# An antibody Fv against a VapC family toxin

The binder covered a patch built from helices and loops on a VapC family toxin of a type II toxin-antitoxin system from Acidobacteriota. The patch combined hydrophobic side chains, exposed loop backbone and several acidic residues. Nothing here was made or assayed, and all structures and outcomes are computational predictions.

Target sequence: MSILLDTHVFIWAIGGENRLSKTARTLLEDPDEIIFLSAASSWEIAIKWSKGALDLPGNPGTFIPEAIAAARISKLSITIRDSCYVADLPFHHKDPFDRLLIAQAQANDLRIFTNDRSFKKYDVDVFWV

Starting design: VH: EVQLVESGGGLIQPGGSLRLSCVVSGFTISDSFMSWIRQAPGKGLEWVSVIFFQGIALYADSVKGRFTISRDSSQNTLYLQMNSLRAEDTAVYYCARQNGYIGAWGQGTLVTVSS VL: DIQMTQSPSPLSASVGDRVTITCQASQDIWTYLNWYQQKPGKAPKLLIHDASTLEAGVPSRFSGSGSGTDFTFTISSLQPEDIATYYCQQGYSSKTTFGGGTKVEIK

Computed backbone of the complex, before any changes:
């Protein structure tokens, strides 16, 4: 039972946790839970930071590894298989980062932590945060 | 206007505990990365800690295991719990907002650890 | 951790002199280097961020340059009110670190 974080859920977890449910916070703090952050999310974060749309305590290239290590979050790389699997998804989203997260969750049997109702339209296990 | 106001400093014996507070106005603490920075008398600046998530933070090696940074978003307040205090922890402690650089500083509160 | 080595450690100069302070990082920090001024009894004040960007309201006699590991802070014409200690700080890592400081005095 491994967890994949939606990008903004990760941001909430590191900066604004009062938006997370008690159950979500309990799971994120549980040492027995395996939690992933996708490279797709780190890519989205880096873009927002470079445009000035997101403040971070350091450069995303140092901050993201520091944050995931401190929070005991595991890295999830993007494979060619993952990226190509997006082609098989129905078009419920426009956001390419979200679609890649869904493809990775399906390919790796991961549960997605999100508050975006659009994720529930896909064949993926969703945990509402 | 942005204000950061520290309190809770004082004189304490080695091995003692102290909790510093920083009340913030002009921005929401939960939307920011908050840190503590200290300066021993006559010495340079030393970063102490930054908080990412309640209970998830980074610490300087010199304080890891003894100090705990935390926040209460409902009171817009940052805390530093300092346990097992040592003479070398004597410093002015500044509350700060960290965004790569430190753009906002409090006035500082003095902690003196002495027999 | 990224170590910041700052020199000179104290510095004496005359009013009107060009003052140069250097800062060296133990690893590449690109341009994520900031400069602060601290007067006695006061909190530090940010002067320059990201190596060369002057904060609003900071006099133009202050400037910064550099990238990678070697950075320079310059006061083009020292004024009496510039007596202070100056610190560099790397903002590259969330575990930020400061240089040892340079106390600038008028001789």
């Amino acid at each position: 039972m491994s967890i994949l974080l939606d990008t903004h859920v990760f941001i909430w977890a590191i900066g604004g946790e009062n938006r997370l449910s008690k159950t979500a916070r309990t799971l994120l703090e549980d040492p027995d839970e395996i939690i992933f952050l996708s490279a797709a999310s780190s890519w989205e974060i880096a873009i927002k930071w470079s445009k000035g749309a997101l403040d971070l305590p350091g450069n995303p290239g140092t901050f993201i590894p520091e944050a995931i290590a401190a929070a005991r979050i595991s890295k999830l790389s993007i494979t060619i298989r993952d990226s190509c699997y997006v082609a098989d998804l129905p078009f419920h989203h426009k956001d390419p980062f979200d679609r890649l997260l869904i493809a990775q969750a399906q390919a790796n049997d991961l549960r997605i932590f999100t508050n975006d109702r659009s994720f529930k339209k896909y064949d993926v296990d969703v945990f509402w945060v | 206007e942005v204000q950061l106001v520290e309190s809770g400093g004082g004189l304490i014996q080695p091995g003692g505990s102290l909790r510093l507070s920083c009340v913030v106005s002009g921005f929401t603490i939960s939307d920011s990365f908050m840190s503590w920075i200290r300066q021993a008398p006559g010495k340079g600046l030393e970063w102490v800690s930054v908080i990412f998530f309640q209970g998830i933070a980074l610490y300087a090696d010199s304080v890891k295991g003894r100090f705990t940074i935390s926040r209460d978003s409902s009171q817009n307040t940052l805390y530093l719990q300092m346990n097992s205090l040592r003479a070398e922890d004597t410093a002015v402690y500044y509350c700060a907002r960290q965004n790569g650089y430190i753009g906002a500083w409090g006035q500082g509160t003095l902690v003196t650890v002495s027999s | 951790d990224i170590q910041m080595t700052q020199s000179p450690s104290p510095l004496s100069a005359s009013v009107g002199d060009r003052v140069t302070i250097t800062c060296q990082a133990s690893q590449d920090i690109w341009t994520y280097l900031n400069w602060y001024q601290q007067k006695p009894g006061k909190a530090p004040k940010l002067l320059i961020h990201d190596a060369s960007t002057l904060e609003a309201g900071v006099p133009s006699r202050f400037s910064g340059s550099g990238s990678g590991t070697d950075f320079t802070f310059t006061i083009s014409s020292l004024q009496p009110e510039d007596i202070a200690t100056y610190y560099c700080q790397q903002g590259y890592s969330s575990k930020t670190t400061f240089g040892g400081g340079t106390k600038v005095e008028i001789k």

Numbering is sequential along each chain. Binder residues are marked heavy or light, and unmarked residues belong to the target. Each round edited the best design so far, called the parent.

## The light chain edge

Round 1 made light p.Tyr92Phe in CDR-L3, where the tyrosine lay against Asn59 and Thr62 and hydrogen-bonded to both through its backbone. The modelled interface deteriorated sharply, and no reliable pose emerged. Only the hydroxyl had been removed, so its polarity may have mattered, although the backbone bonds do not explain why.

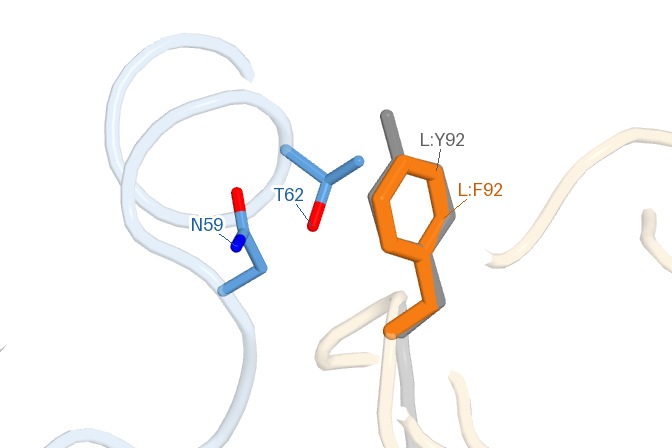
Light p.Tyr92Phe beside Asn59 and Thr62, with the old side chain gray, the new one orange and target residues blue. Here and below, any dashes link polar atoms that lie close in one sampled model; the description keeps to bonds found in a majority of the models.

Light Ser94 touched Pro57 and hydrogen-bonded to Glu66 before round 2 introduced light p.Ser94Asn. This came out far behind in the prediction, without a convincing placement. The longer amide probably fitted poorly where a small hydroxyl had served.

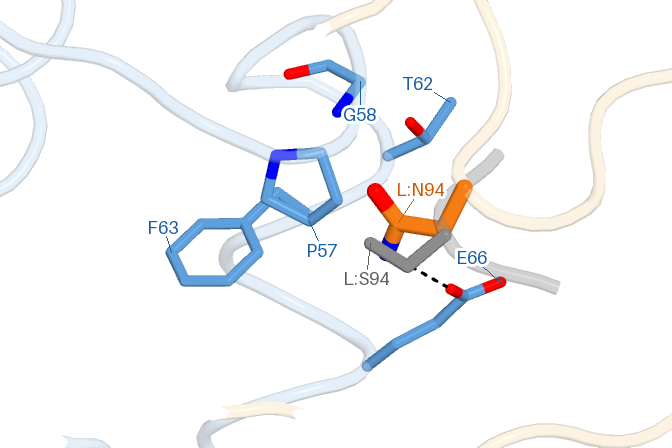
Light p.Ser94Asn with Pro57, Gly58, Thr62, Phe63 and Glu66.

## The heavy chain loops over the central patch

In round 3, heavy p.Ala57Pro changed a CDR-H2 residue with no stable target contact. It was predicted to diminish binding greatly, and the pose became uncertain. Proline restricts the backbone and lacks an amide hydrogen, so it may have distorted the segment supporting its neighbours.

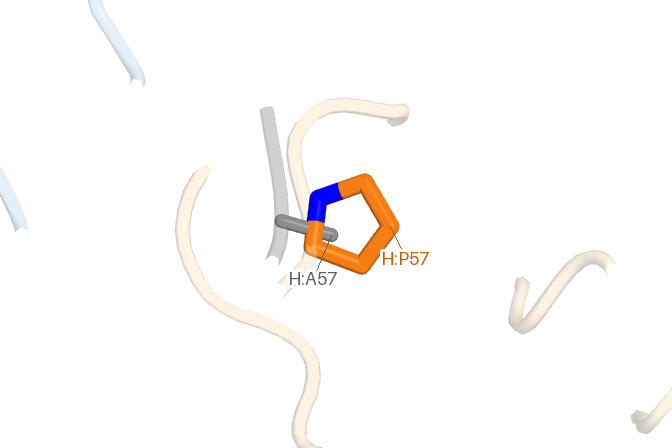
Heavy p.Ala57Pro, with no target residue near enough to draw.

Round 4 tried heavy p.Gly100Leu in CDR-H3, whose glycine formed backbone hydrogen bonds with Leu56 and Pro57. The modelled interface deteriorated severely, leaving no trustworthy pose. Leucine's branched, nonpolar side chain may have suited this close approach poorly in this parent.

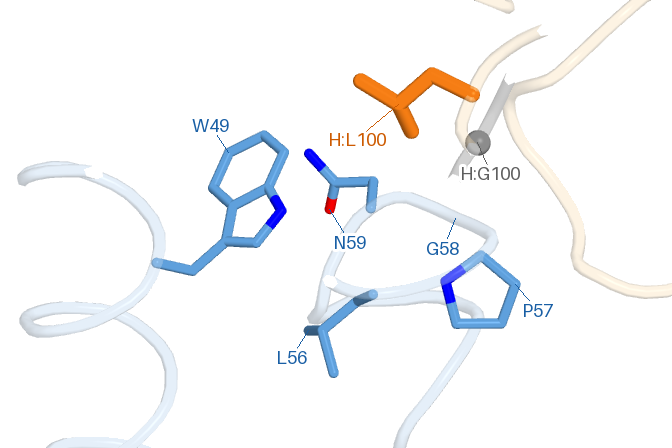
Heavy p.Gly100Leu near Trp49, Leu56, Pro57, Gly58 and Asn59.

Heavy Leu58 in CDR-H2 rested against Glu66, and round 5 replaced it through heavy p.Leu58Arg. The prediction put this far behind the parent and could not place it confidently. A salt bridge was conceivable, but leucine's shape apparently counted for more than an opposite charge.

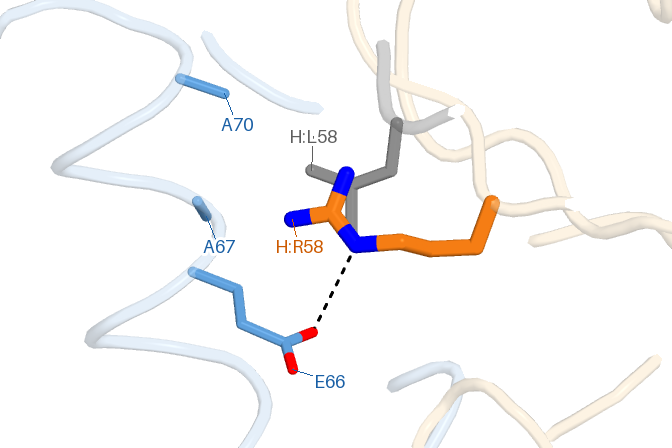
Heavy p.Leu58Arg facing Glu66, Ala67 and Ala70.

Round 6 brought heavy p.Phe52Met to CDR-H2, removing a ring that contacted Pro57, Phe63, Glu66 and Ala67. A large loss of binding was predicted, with no dependable pose. Methionine is hydrophobic too, but its flexible, unbranched chain may have defined the fit too loosely.

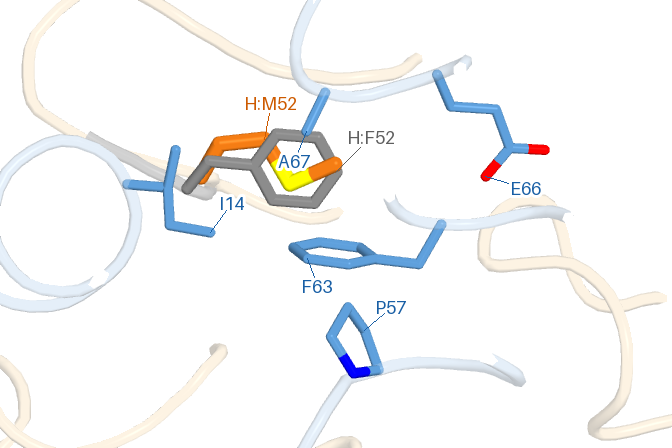
Heavy p.Phe52Met among Ile14, Pro57, Phe63, Glu66 and Ala67.

Round 7 made heavy p.Ile102Phe at a CDR-H3 position without lasting target contact. It came out ahead in the prediction and became the parent. The phenylalanine made no persistent contact either, so the interface offers no direct explanation; it may have supported the loop from within the antibody.

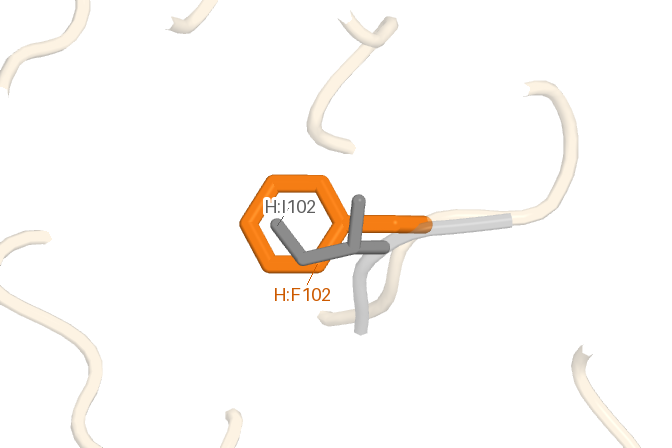
Heavy p.Ile102Phe, with no target residue within drawing range.

In this parent, heavy Phe52 touched Pro57, Phe63 and Ala67 and shared a backbone hydrogen bond with Gly15. Round 8 tested heavy p.Phe52Thr, and the modelled interface deteriorated. Threonine kept the Gly15 bond but packed only against Phe63, suggesting it was too small and polar for the site. The salt bridge from heavy Asp31 to Arg19 also disappeared, as did hydrogen bonds from light Ser93 and light Ser94 to Glu66.

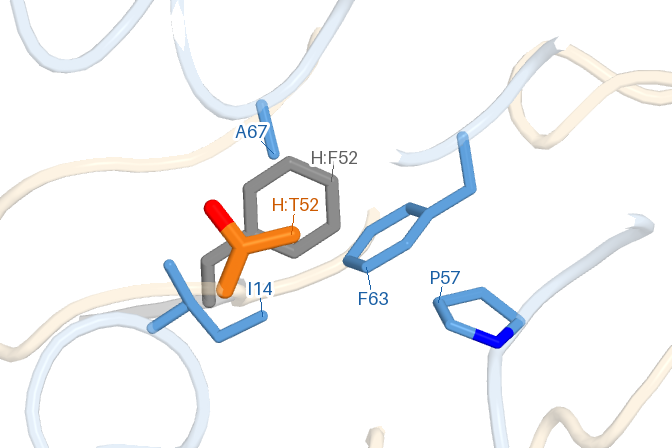
Heavy p.Phe52Thr with Ile14, Pro57, Phe63 and Ala67.

Round 9 revisited the leucine lying on Glu66 with heavy p.Leu58Ile. This was predicted to diminish binding. Isoleucine still touched Glu66, but heavy Asn99 lost its hydrogen bond to Asp55. Moving the branch closer to the backbone perhaps shifted how the antibody sat.

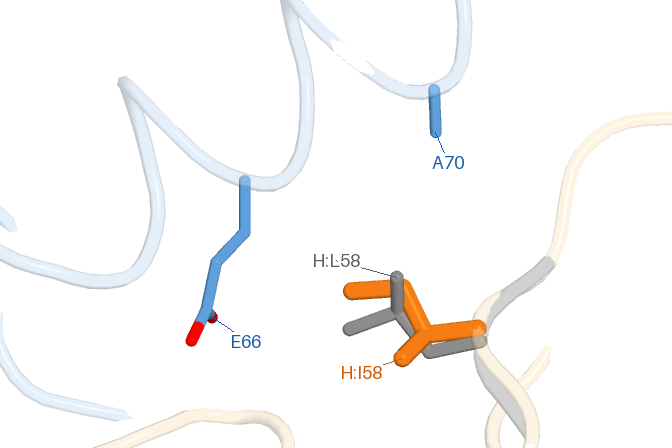
Heavy p.Leu58Ile beside Glu66 and Ala70.

With heavy p.Phe52Leu, round 10 again replaced the ring against Pro57, Phe63 and Ala67. The modelled interface improved, and the edit was kept. Leucine contacted Ile14, Phe63 and Ala67, giving up Pro57 and the Gly15 bond. Light Ser94 gained a hydrogen bond to the Gly58 backbone, while the bridge from heavy Asp31 to Arg19 was lost. A compact, branched hydrophobe seemed to fill this site better than the ring, methionine or threonine.

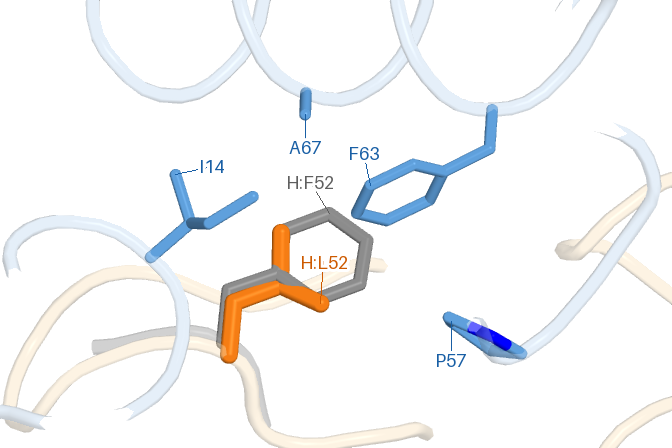
Heavy p.Phe52Leu amid Ile14, Pro57, Phe63 and Ala67.

Round 11 shortened a CDR-H2 side chain lying on Ala70 and Ala71, through heavy p.Ile56Val. Predicted to boost binding, it was carried forward. Valine retained both alanines, although heavy Leu52 lost touch with Ile14 and heavy Ser73 lost a hydrogen bond to Glu17. The smaller group may have sat more comfortably on the helix, but the contacts alone do not explain the gain.

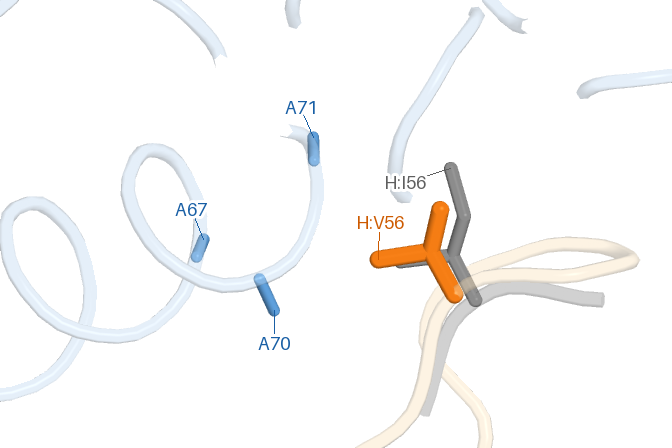
Heavy p.Ile56Val against Ala67, Ala70 and Ala71.

## CDR-H3 along the target loop

Heavy Gln98 touched Pro57 and hydrogen-bonded to its backbone. Round 12 applied heavy p.Gln98Asn, which came out behind in the prediction. Asparagine kept the packing but lost the bond, probably because it was a methylene too short. Hydrogen bonds from heavy Asn99 to Asp55, heavy Gly100 to Pro57 and light Tyr32 to Asn59 went too, suggesting that glutamine helped align the neighbouring contacts.

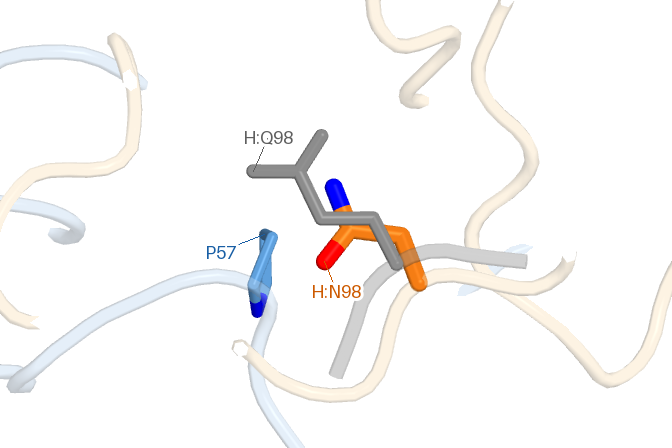
Heavy p.Gln98Asn next to Pro57.

Round 13 returned to the glycine bonded to the backbone of Leu56 and Pro57, with heavy p.Gly100His. Predicted binding was essentially unchanged, and the parent stayed. Histidine preserved those bonds and added packing on Trp49 and Gly58, to no net benefit. There was evidently room for a side chain, and a flat, polar ring may have fitted better than leucine, although the two were tried in different parents.

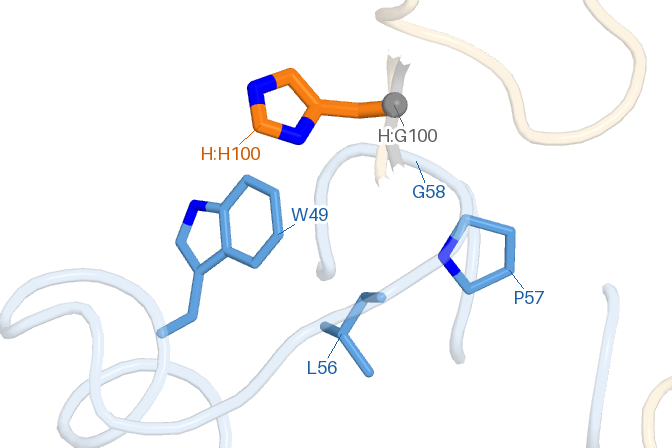
Heavy p.Gly100His with Trp49, Leu56, Pro57 and Gly58.

## CDR-H2 and its surroundings

In round 14, heavy p.Val56Tyr replaced the valine covering Ala70 and Ala71. The modelled interface deteriorated markedly. Tyrosine touched only Ala70, and light Ser94 lost its bond to the Gly58 backbone. The ring was probably too bulky for this close approach to the helix, in keeping with the preference for valine over isoleucine.

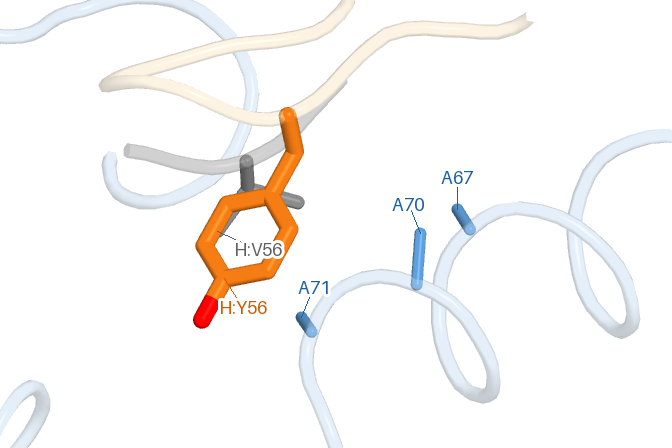
Heavy p.Val56Tyr beside Ala67, Ala70 and Ala71.

Round 15 made heavy p.Phe53Ser, removing a ring that spanned Ala13, Ile14, Glu17 and Ala71. The design came out ahead in the prediction and took over as parent. Serine still touched Ile14 and formed a hydrogen bond to the Ala13 backbone, though light Ser93 lost its bond to Glu66. Satisfying a backbone group near the end of a helix was apparently worth more than broad aromatic coverage.

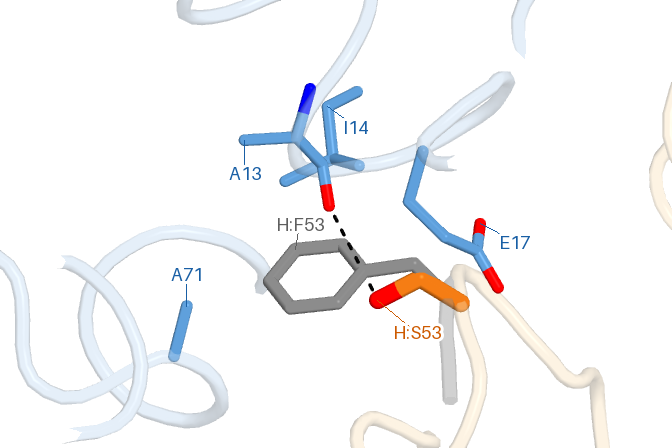
Heavy p.Phe53Ser near Ala13, Ile14, Glu17 and Ala71.

Heavy Leu52 now sat against Ile14, Phe63 and Ala67, and round 16 introduced heavy p.Leu52Gln. The edit was predicted to diminish binding drastically, and no credible pose remained. Burying a polar amide among these nonpolar groups was probably costly.

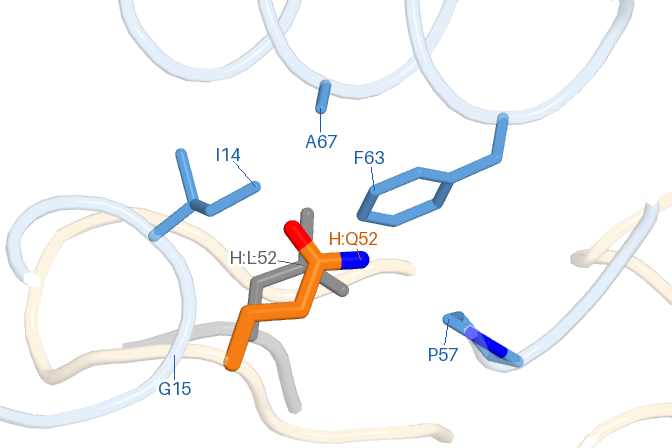
Heavy p.Leu52Gln with Ile14, Gly15, Pro57, Phe63 and Ala67.

Round 17 tried heavy p.Ser32Asn in CDR-H1, where the serine had no regular target contact. The prediction came out about level, so the edit was not adopted. Asparagine did not engage the target either, which plausibly explains the indifference.

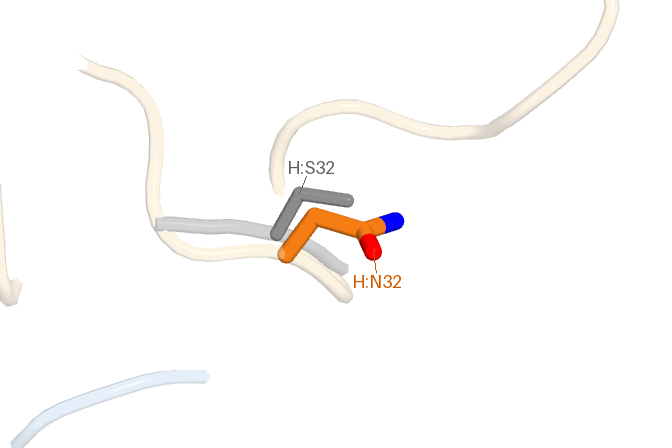
Heavy p.Ser32Asn, with no target residue close enough to show.

## The whole interface

The best design came from round 15 and carried heavy p.Phe52Leu + p.Phe53Ser + p.Ile56Val + p.Ile102Phe, with the light chain unchanged. It came out far ahead of the start in the prediction, with a confidently modelled interface.

Final design: VH: EVQLVESGGGLIQPGGSLRLSCVVSGFTISDSFMSWIRQAPGKGLEWVSVILSQGVALYADSVKGRFTISRDSSQNTLYLQMNSLRAEDTAVYYCARQNGYFGAWGQGTLVTVSS VL: DIQMTQSPSPLSASVGDRVTITCQASQDIWTYLNWYQQKPGKAPKLLIHDASTLEAGVPSRFSGSGSGTDFTFTISSLQPEDIATYYCQQGYSSKTTFGGGTKVEIK

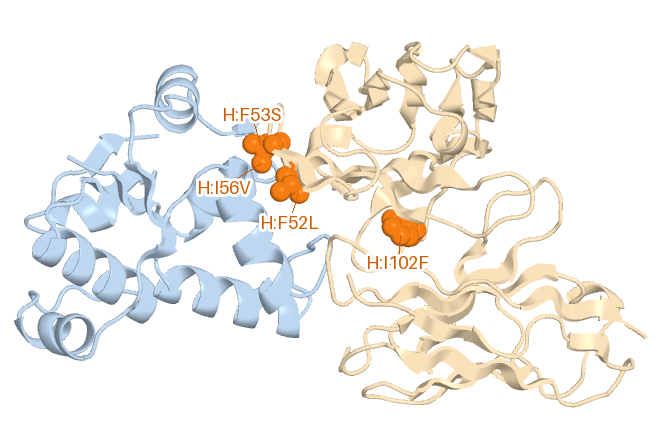
The final complex, with the target pale blue, the binder pale orange and side chains differing from the start as orange spheres.

On the hydrophobic patch, the predictions favored compact side chains: leucine at heavy 52 against Ile14, Phe63 and Ala67, valine at heavy 56 on Ala70 and Ala71, and leucine at heavy 58 beside Glu66. Heavy 53 did better with a small hydroxyl reaching the Ala13 backbone, and heavy 102 with phenylalanine despite its lack of steady contact. Heavy Phe33 on Ile14, Gly15, Leu56 and Pro57, and heavy Arg71 and the backbone of heavy Gln54 at Glu17, also contributed contacts but were never varied.

Along the loop from Asp55 to Asn59, the predictions favored well-placed hydrogen bonds. These came from the full-length glutamine at heavy 98, heavy Asn99, the backbone of heavy Gly100 (where histidine was tolerated), light Tyr32, light Tyr92 and the small light Ser94.

The models argued against methionine or polar residues at heavy 52, a large ring at heavy 56, proline at heavy 57, arginine or isoleucine at heavy 58, a shorter amide at heavy 98 and leucine at heavy 100. They also disfavored removing the light Tyr92 hydroxyl or enlarging light Ser94 to asparagine. Overall, they rewarded a close fit more than added bulk.